An isoleucine stands out on this face of the DUF1540 domain-containing protein from Romboutsia: a greasy side chain among small and polar neighbours, against which our starting nanobody rests. Every structure and outcome here is a computed prediction, untested by experiment.

The target: MNGNLICLASTCFYNKCSNCYANGINISGSIASNTNGTHCLTFEDRKNATLTNSTSNEDYAKTYNIACQAKGCKHNDGGSCVALSVQINNENQSCETFCPR

The starting nanobody: EVQLVESGGGVVQPGGSLRLSCAASGFTFSTYPMYWYRQAAGIERELIASINAKGSASYVDSVKGRFTISRDNSENTMYLQMNSLRAEDTGLYYCAKYRSGPNYYIYYDLLKLPVWGQGTLVTVSS

This is the structural model for those sequences.
């Protein structure tokens, strides 16, 4: 399933016009019961990018490029995300699309 | 270099309380979630609590209502207040920050290997 990944975290090095130019994202939250317990582990503050030798892809990531640890989310299918659209918020780089089982 | 130093462990009786601290350096503490793990003898480390950058917390059922995770971003320090301690809470307690970066397949190997502190020992016995 090829769904939309929208990232509102404008401070992230990989963010360009709400698209994510990393190879994909990894969402933490193995004990999460809501959005706030999740976090995009791929996030990297633009201020730190040169210190870590980070580089962007030429294409942006889709929902099938999500690896997700949040087993409490109904969209999590064996560590993959089957949601039709995913939004990562700006506040804490958390998954707003999280839906408890 | 990321460094995490846990402190505050000790020996307490059942029903007692301890407050653990995790001093962090080498990264922008205020923008990252932080985690507490524990490890009893002969068992894999288990995640027990997490706190996001804004202070919102998540807990496993076995500690919910008894433990409180918090953070002071101005002091680069995370805390774990442990109340109503039980014998099964005995173990080595670690604070953790997950490594971050862009590469999907590398992250599958690294997701189980957070950056750890040295751990602080909590013993609950009479």
């Amino acid at each position: 399933m090829n769904g939309n990944l929208i990232c509102l975290a404008s401070t992230c090095f990989y963010n360009k016009c709400s698209n994510c130019y990393a190879n994909g994202i990894n969402i933490s939250g193995s004990i999460a019961s809501n959005t706030n317990g999740t976090h995009c582990l791929t996030f990297e503050d633009r201020k730190n990018a040169t210190l870590t030798n980070s580089t962007s892809n030429e294409d942006y990531a889709k929902t099938y490029n999500i690896a997700c640890q949040a087993k409490g989310c109904k969209h999590n299918d064996g560590g993959s995300c089957v949601a039709l659209s995913v939004q990562i918020n700006n506040e804490n780089q958390s998954c707003e699309t999280f839906c408890p089982r | 270099e990321v460094q995490l130093v846990e402190s505050g462990g000790g020996v307490v009786q059942p029903g007692g309380s301890l407050r653990l601290s995790c001093a962090a350096s080498g990264f922008t503490f205020s923008t990252y979630p932080m985690y507490w793990y524990r490890q009893a003898a002969g068992i894999e480390r288990e995640l027990i609590a997490s706190i996001n950058a804004k202070g919102s917390a998540s807990y496993v059922d076995s500690v919910k209502g008894r433990f409180t995770i918090s953070r002071d971003n101005s002091e680069n320090t995370m805390y774990l207040q442990m109340n109503s301690l039980r014998a099964e809470d005995t173990g080595l307690y670690y604070c953790a920050k997950y490594r971050s970066g862009p590469n999907y397949y590398i992250y599958y190997d690294l997701l189980k290997l957070p950056v750890w502190g040295q751990g602080t020992l909590v013993t609950v016995s009479s």

Numbering runs sequentially along each chain, with no antibody scheme. The binder's L47, S58 and V60 surround that isoleucine, target I31, while CDR1 meets target S28 and H39, CDR2 reaches target N36, E91 and N92, and CDR3 lies across target Y14, N26 and L41. Substitutions are always made in the parent, the best binder so far.

## Trading side chains in CDR2 and CDR3

Binder N52 hydrogen-bonds to the backbone of target N36, Y98 rests on target S28 and L41, and P102 on target Y14. In the model, does N52Q/Y98V/P102L tighten or loosen the complex?

It loosens it greatly, leaving no reliable pose. Glutamine may overshoot the hydrogen bond and valine may underfill the tyrosine's place, but we cannot separate the effects.

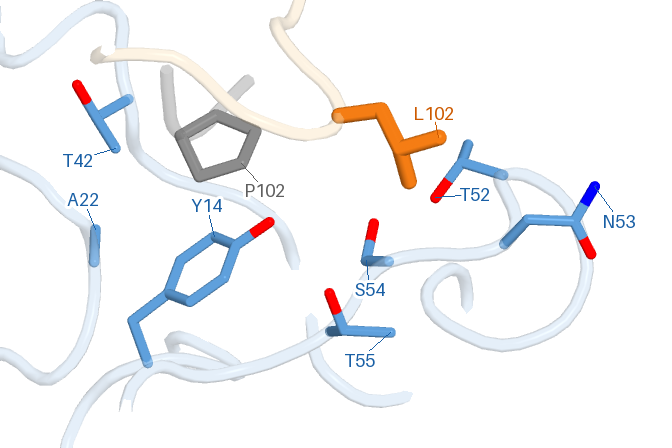
P102L is laid onto the parent's pose near target Y14, A22 and T42, with the old side chain gray, the new one orange and target residues blue. Only one of the repeated predictions is pictured each time, with dashes for its possible hydrogen bonds; the text goes by what most predictions agree on, which may be fewer bonds.

## Polar replacements

Binder Y35 hydrogen-bonds to target S28, N52 to target N36, and P102 leans on target Y14. Is Y35N/N52T/P102H deleterious to predicted binding?

Yes, severely, and the model cannot place the binder with confidence. Asparagine and threonine can form hydrogen bonds, but perhaps cannot reach the original partners.

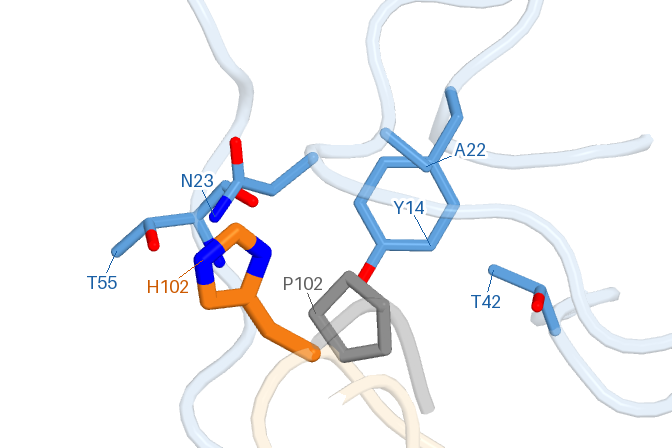
P102H is shown with target Y14, A22 and N23.

## Beside the isoleucine

Binder S58 sits against target I31, while I106 in CDR3 has no lasting contact. Which way does predicted binding move with S58D/I106F?

Upward, and this design becomes the parent. D58 lies against target I31 and A32 and hydrogen-bonds to the backbone and side chain of target S33, natural partners for a carboxylate. F106 only grazes target N26. Binder V60 leaves target I31, but Y104 gains a backbone hydrogen bond to target N26, and Y105 meets target N23 and G24. Either substitution could contribute.

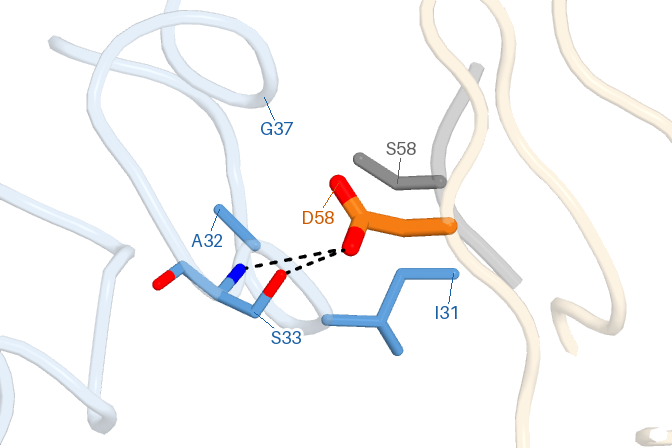
S58D is shown with target I31, A32 and S33.

## An amide and a proline

Binder S56 touches target N36, and Y105 covers target N23, G24 and I25. Suppose we are considering ordering S56N/Y105P: should we expect it to bind better or worse than the parent?

Far worse, with no dependable pose predicted. Asparagine might crowd its neighbour, or proline might bend CDR3; the pair cannot tell us which.

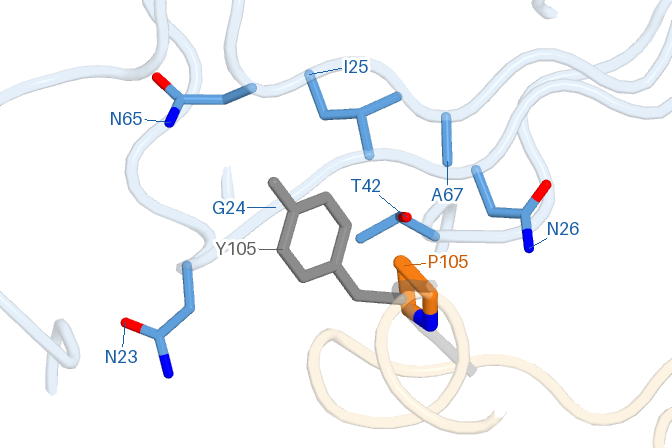
Y105P is shown with target N23, G24 and I25.

## An amide and a glycine

Again binder S56 starts on target N36, with P102 against target Y14. Does S56N/P102G leave modelled binding intact?

No, it impairs it badly, and no convincing complex forms. Suspicion falls on S56N, shared with the previous design, although it is not tested alone.

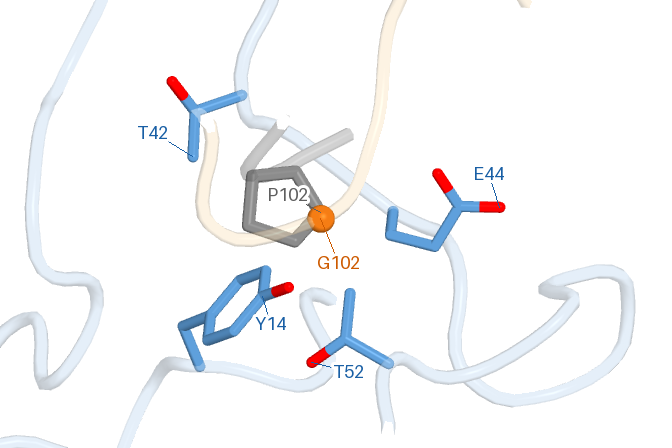
P102G is shown with target Y14, T42 and E44.

## A change in each loop

Binder T31 brushes target H39, Y59 brushes target I31, and Y105 lies along target N23 to I25. Does T31Y/Y59M/Y105L compromise predicted binding?

No, it is about the same, and the parent stays. Y31 reaches target D45, M59 still skims target I31, and L105 has no steady partner. The ring at 105 seems dispensable, unless the new contact offsets its loss.

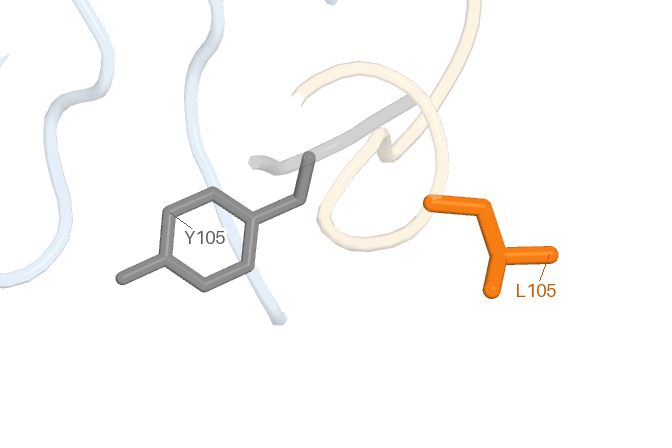
Y105L is shown with the old binder laid onto the new pose and no target residue near enough to draw.

## Facing the histidine

P33 in the binder's CDR1 rests on target H39, and the backbone of Y104 bonds to target N26. Does P33L/Y104F tighten or loosen the computed complex?

It loosens it sharply, and the pose becomes uncertain. Phenylalanine retains the backbone groups, so leucine crowding the histidine is the likelier explanation, though unproven.

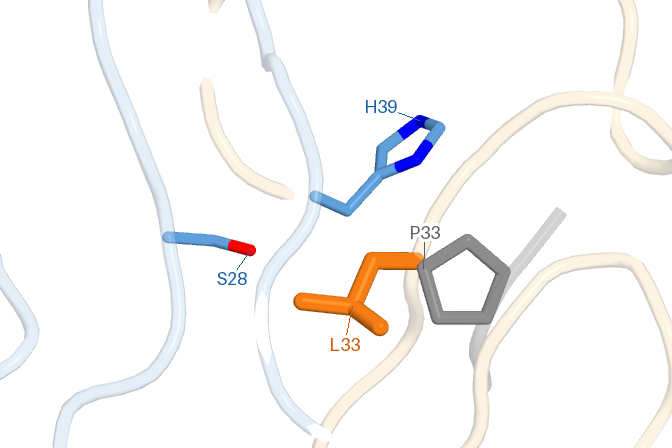
P33L is shown with target S28 and H39.

## Rings in CDR3

Binder Y98 contacts target S28 and L41, and P102 contacts target Y14. Is Y98S/P102M deleterious in the prediction?

Yes, strongly; no trustworthy pose remains. Serine probably cannot cover the target's leucine as a broad aromatic ring does, though methionine may share the blame.

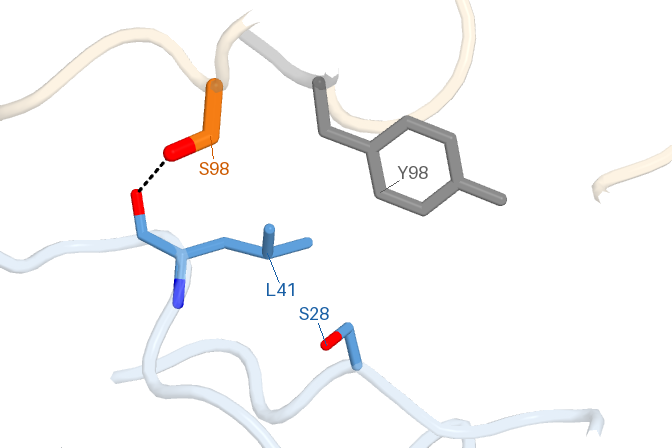
Y98S is shown with target S28 and L41.

## Neighbouring tyrosines

Binder Y104 bonds through its backbone to target N26, and Y105 lies over target N23 to I25. Where does computed binding go with Y104D/Y105T?

Steeply downward, with no settled pose to inspect. Replacing both rings with small polar groups, one charged, may alter the loop's shape.

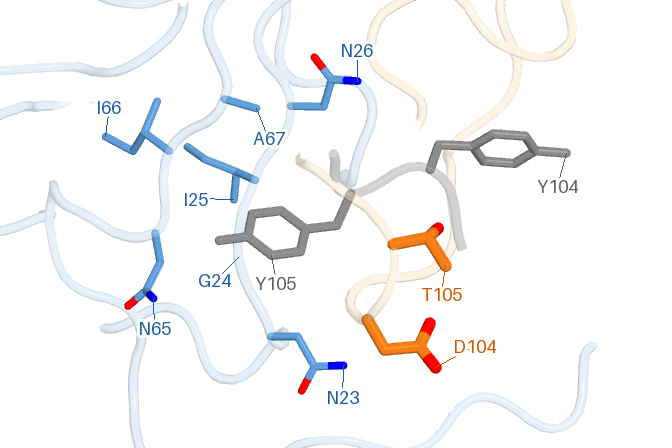
Y104D/Y105T is laid onto the parent's pose near target N23, G24, I25 and N26.

## Arginine in CDR1

Binder Y32 grazes target H39, while S56 and P102 meet target N36 and Y14 respectively. If we order Y32R/S56N/P102G, should we expect better or worse binding than the parent's?

Worse, though a pose is predicted. R32 skims target H39 and F43, N56 hydrogen-bonds to target N36, and G102 lightly touches target Y14, T42 and E44. Meanwhile binder Y98, Y104 and Y105 lose contacts with target S28, N26 and I25 respectively, which may outweigh the new bond.

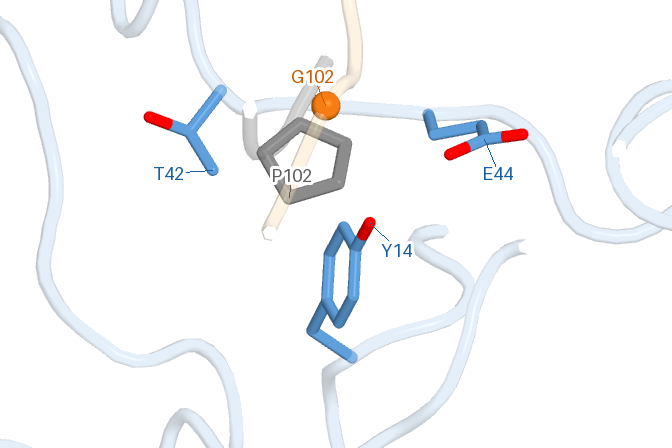
P102G is shown with target Y14, T42 and E44.

## Bulk and branching

Binder S50 just reaches target I31, S56 sits on target N36, and P102 on target Y14. Does S50F/S56T/P102V leave predicted binding intact?

No, it falls heavily, and the binder finds no assured position. A phenyl ring may not fit beside the isoleucine, but either branched residue could also interfere.

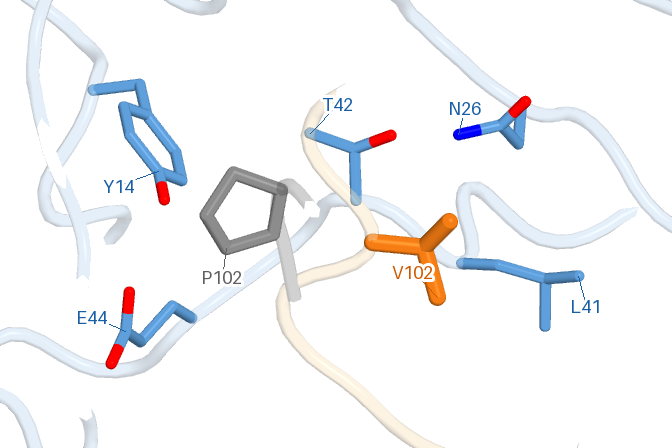
P102V is shown with target Y14, L41 and T42.

## Arginine in CDR3

Binder S50 skims target I31, Y98 covers target S28 and L41, and Y105 covers target N23 to I25. Does S50G/Y98R/Y105N compromise modelled binding?

Yes, greatly, leaving no credible pose. A charge plausibly suits the leucine poorly. Each design replacing Y98 has fared badly, though always with other substitutions present.

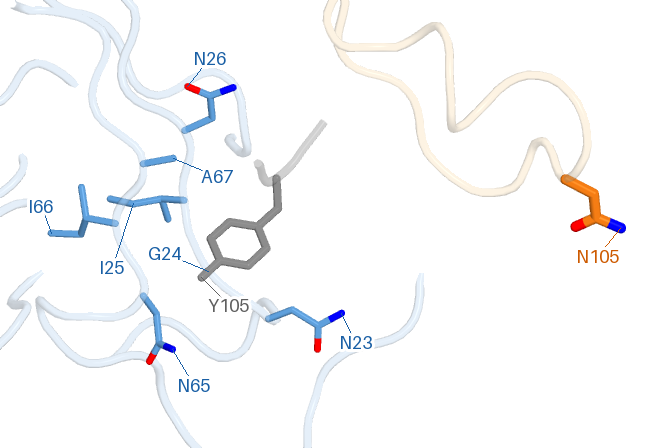
Y105N is laid onto the parent's pose near target N23, G24 and I25.

## The charges of CDR2

Binder K54 lies against target E91 and N92, and D58 engages target I31, A32 and S33. Does K54G/D58S tighten or loosen the modelled complex?

Neither; it is about level, so we keep the parent. G54 hardly reaches target N92, and S58 retains only target I31. Binder V60 returns to that isoleucine, perhaps compensating. In this setting, the bonds to target S33 appear optional.

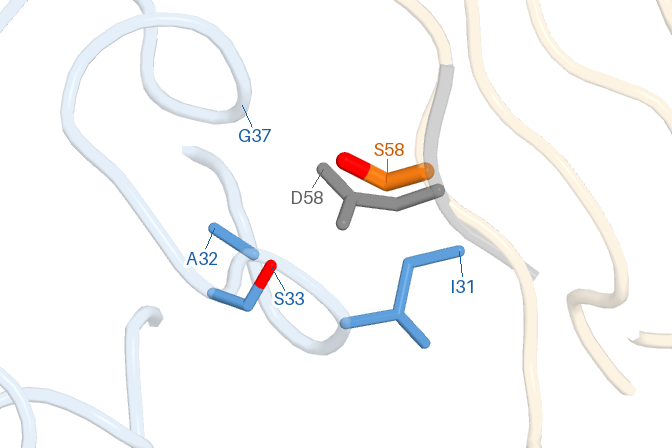
D58S is shown with target I31, A32 and S33.

## One larger, one smaller

Binder Y105 rests along target N23 to I25, and L113 against target L41. Is Y105W/L113V deleterious to computed binding?

Yes, very, and no clear pose emerges. Tryptophan may be too bulky here, or valine too short to reach the target's leucine.

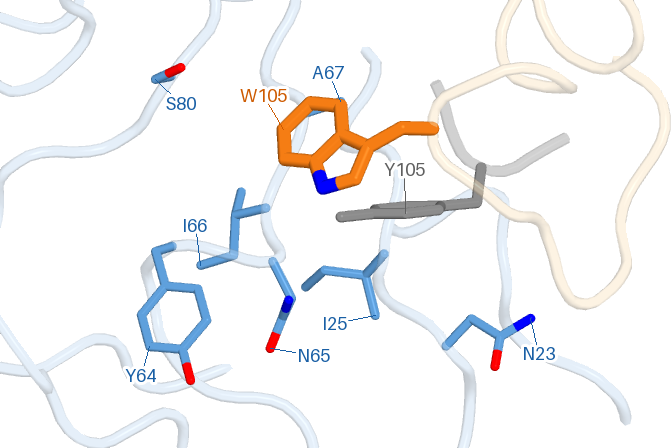
Y105W is laid onto the parent's pose near target N23, I25 and N65.

## Rearranging prolines

Binder P102 touches target Y14, Y105 touches target N23 to I25, and P114 has no regular partner. Which way does predicted binding move with P102G/Y105P/P114L?

Upward, by a large margin, giving us a new parent. Yet G102 only brushes target Y14, L41, T42 and E44, and neither P105 nor L114 holds a contact.

Look instead at their neighbours. Binder G101 switches its backbone hydrogen bond from target L41 to F43, and binder N103 settles against target Y14 and A22. Binder S100 releases target L41, and Y104 its bond to target N26. Proline restricts a backbone and glycine frees it, so the loop probably takes a better-fitting shape. P102G and Y105P both appeared in losing designs alongside S56N; the credit here belongs to the combination.

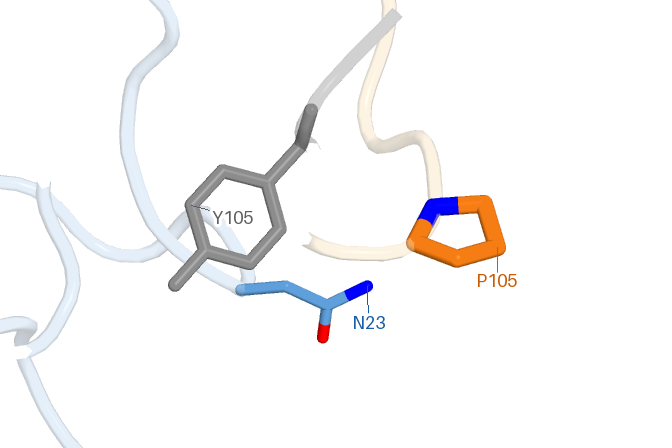
Y105P is shown near target N23, with the old binder laid onto the new pose.

## The CDR2 charges revisited

Binder K54 now forms a salt bridge with target E91 while touching target N92, and D58 still holds target I31 to S33. Before ordering K54N/D58S, should we expect better or worse binding?

Far worse, the model predicts. N54 contacts target N92 and bonds to it through its backbone, but the salt bridge is gone, and S58 keeps only target I31. Binder F106 gains target G24, while G101 loses its bond to target F43. Since K54G/D58S was neutral earlier, the cost may depend on the rearranged CDR3 or on asparagine itself.

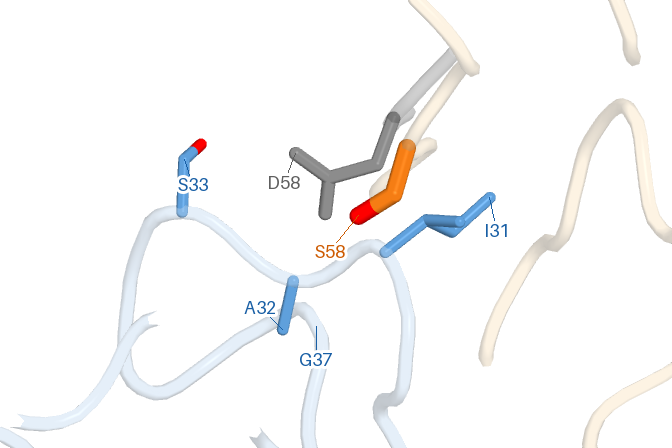
D58S is shown with target I31, A32 and S33.

## Either side of a glycine

Binder S100 grazes target F43, and G102 skims target Y14, L41, T42 and E44. Does S100W/G102V leave computed binding intact?

No, it impairs it. W100 lies on target T52 and the V102 backbone bonds to target T42, but binder F106 loses target N65, and L110 loses target N26 and L41. Added bulk may lever the rest of the loop away.

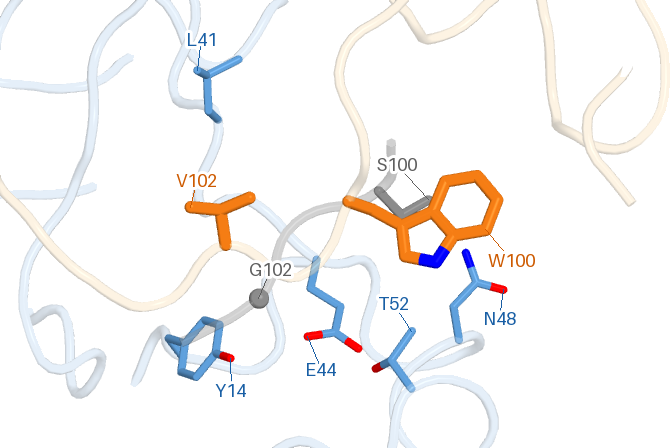
S100W/G102V is shown with target Y14, L41, E44 and T52.

## Longer side chains in CDR2

Binder A53 lightly touches target N92, and S56 rests on target N36. Does A53H/S56Q compromise predicted binding?

Yes, it does. H53 lies against target N92 and hydrogen-bonds to it, and Q56 keeps target N36, so the contacts do not explain the decline.

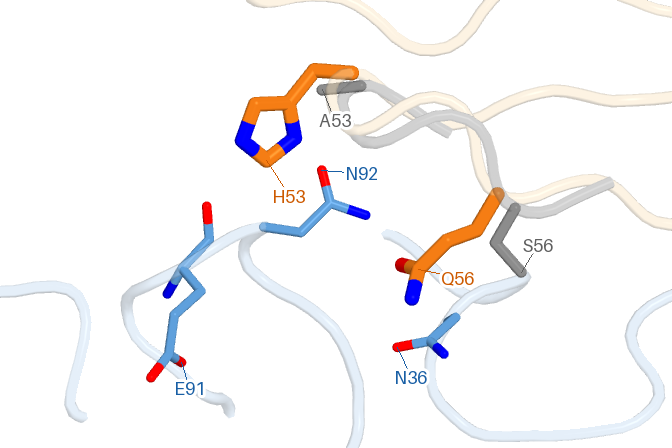
A53H/S56Q is shown with target N36, E91 and N92.

## What does this target want?

The best design carries S58D/P102G/Y105P/I106F/P114L. It is predicted to bind far better than the start, with moderate confidence in its interface.

Its sequence: EVQLVESGGGVVQPGGSLRLSCAASGFTFSTYPMYWYRQAAGIERELIASINAKGSADYVDSVKGRFTISRDNSENTMYLQMNSLRAEDTGLYYCAKYRSGGNYPFYYDLLKLLVWGQGTLVTVSS

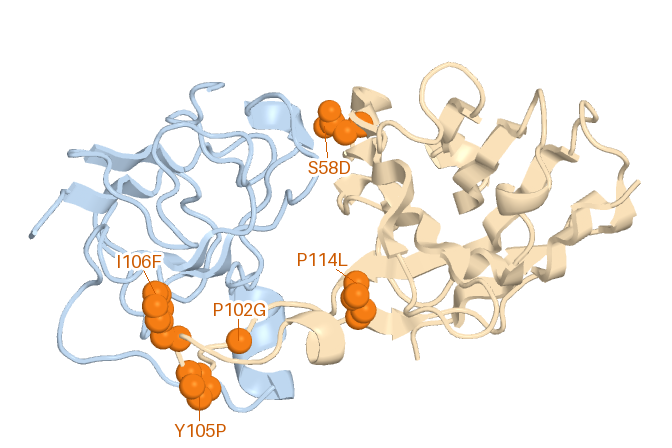
The final complex shows the target in pale blue and the binder in pale orange, with side chains that differ from the start as orange spheres.

The predictions favor a CDR3 shaped to lie closely along the target, with glycine at 102, proline at 105 and leucine at 114 taken together. Binder G101 then pairs with the backbone of target F43, and the small, polar N103 nestles among target Y14, A22 and N23, hydrogen-bonding to the tyrosine and asparagine. Aromatic and aliphatic side chains supply the packing: Y98 on target L41, F106 on target N65 to A67, and L110 on target N26, L41 and Q69.

Elsewhere they favor keeping the binder's compact P33 on target H39, Y35 within hydrogen-bonding reach of target S28, nonpolar L47 on target I31, and short, polar N52 and S56 at target N36. With this CDR3, they also prefer retaining both the positive K54 by target E91 and the negative D58 by target S33.

They disfavor enlarging binder position 56, removing the ring at 98, and adding bulk at 100 and 102, although each warning comes from combined substitutions. A new contact at the substituted residue is a poor guide by itself, so always ask what happens to the rest of the loop.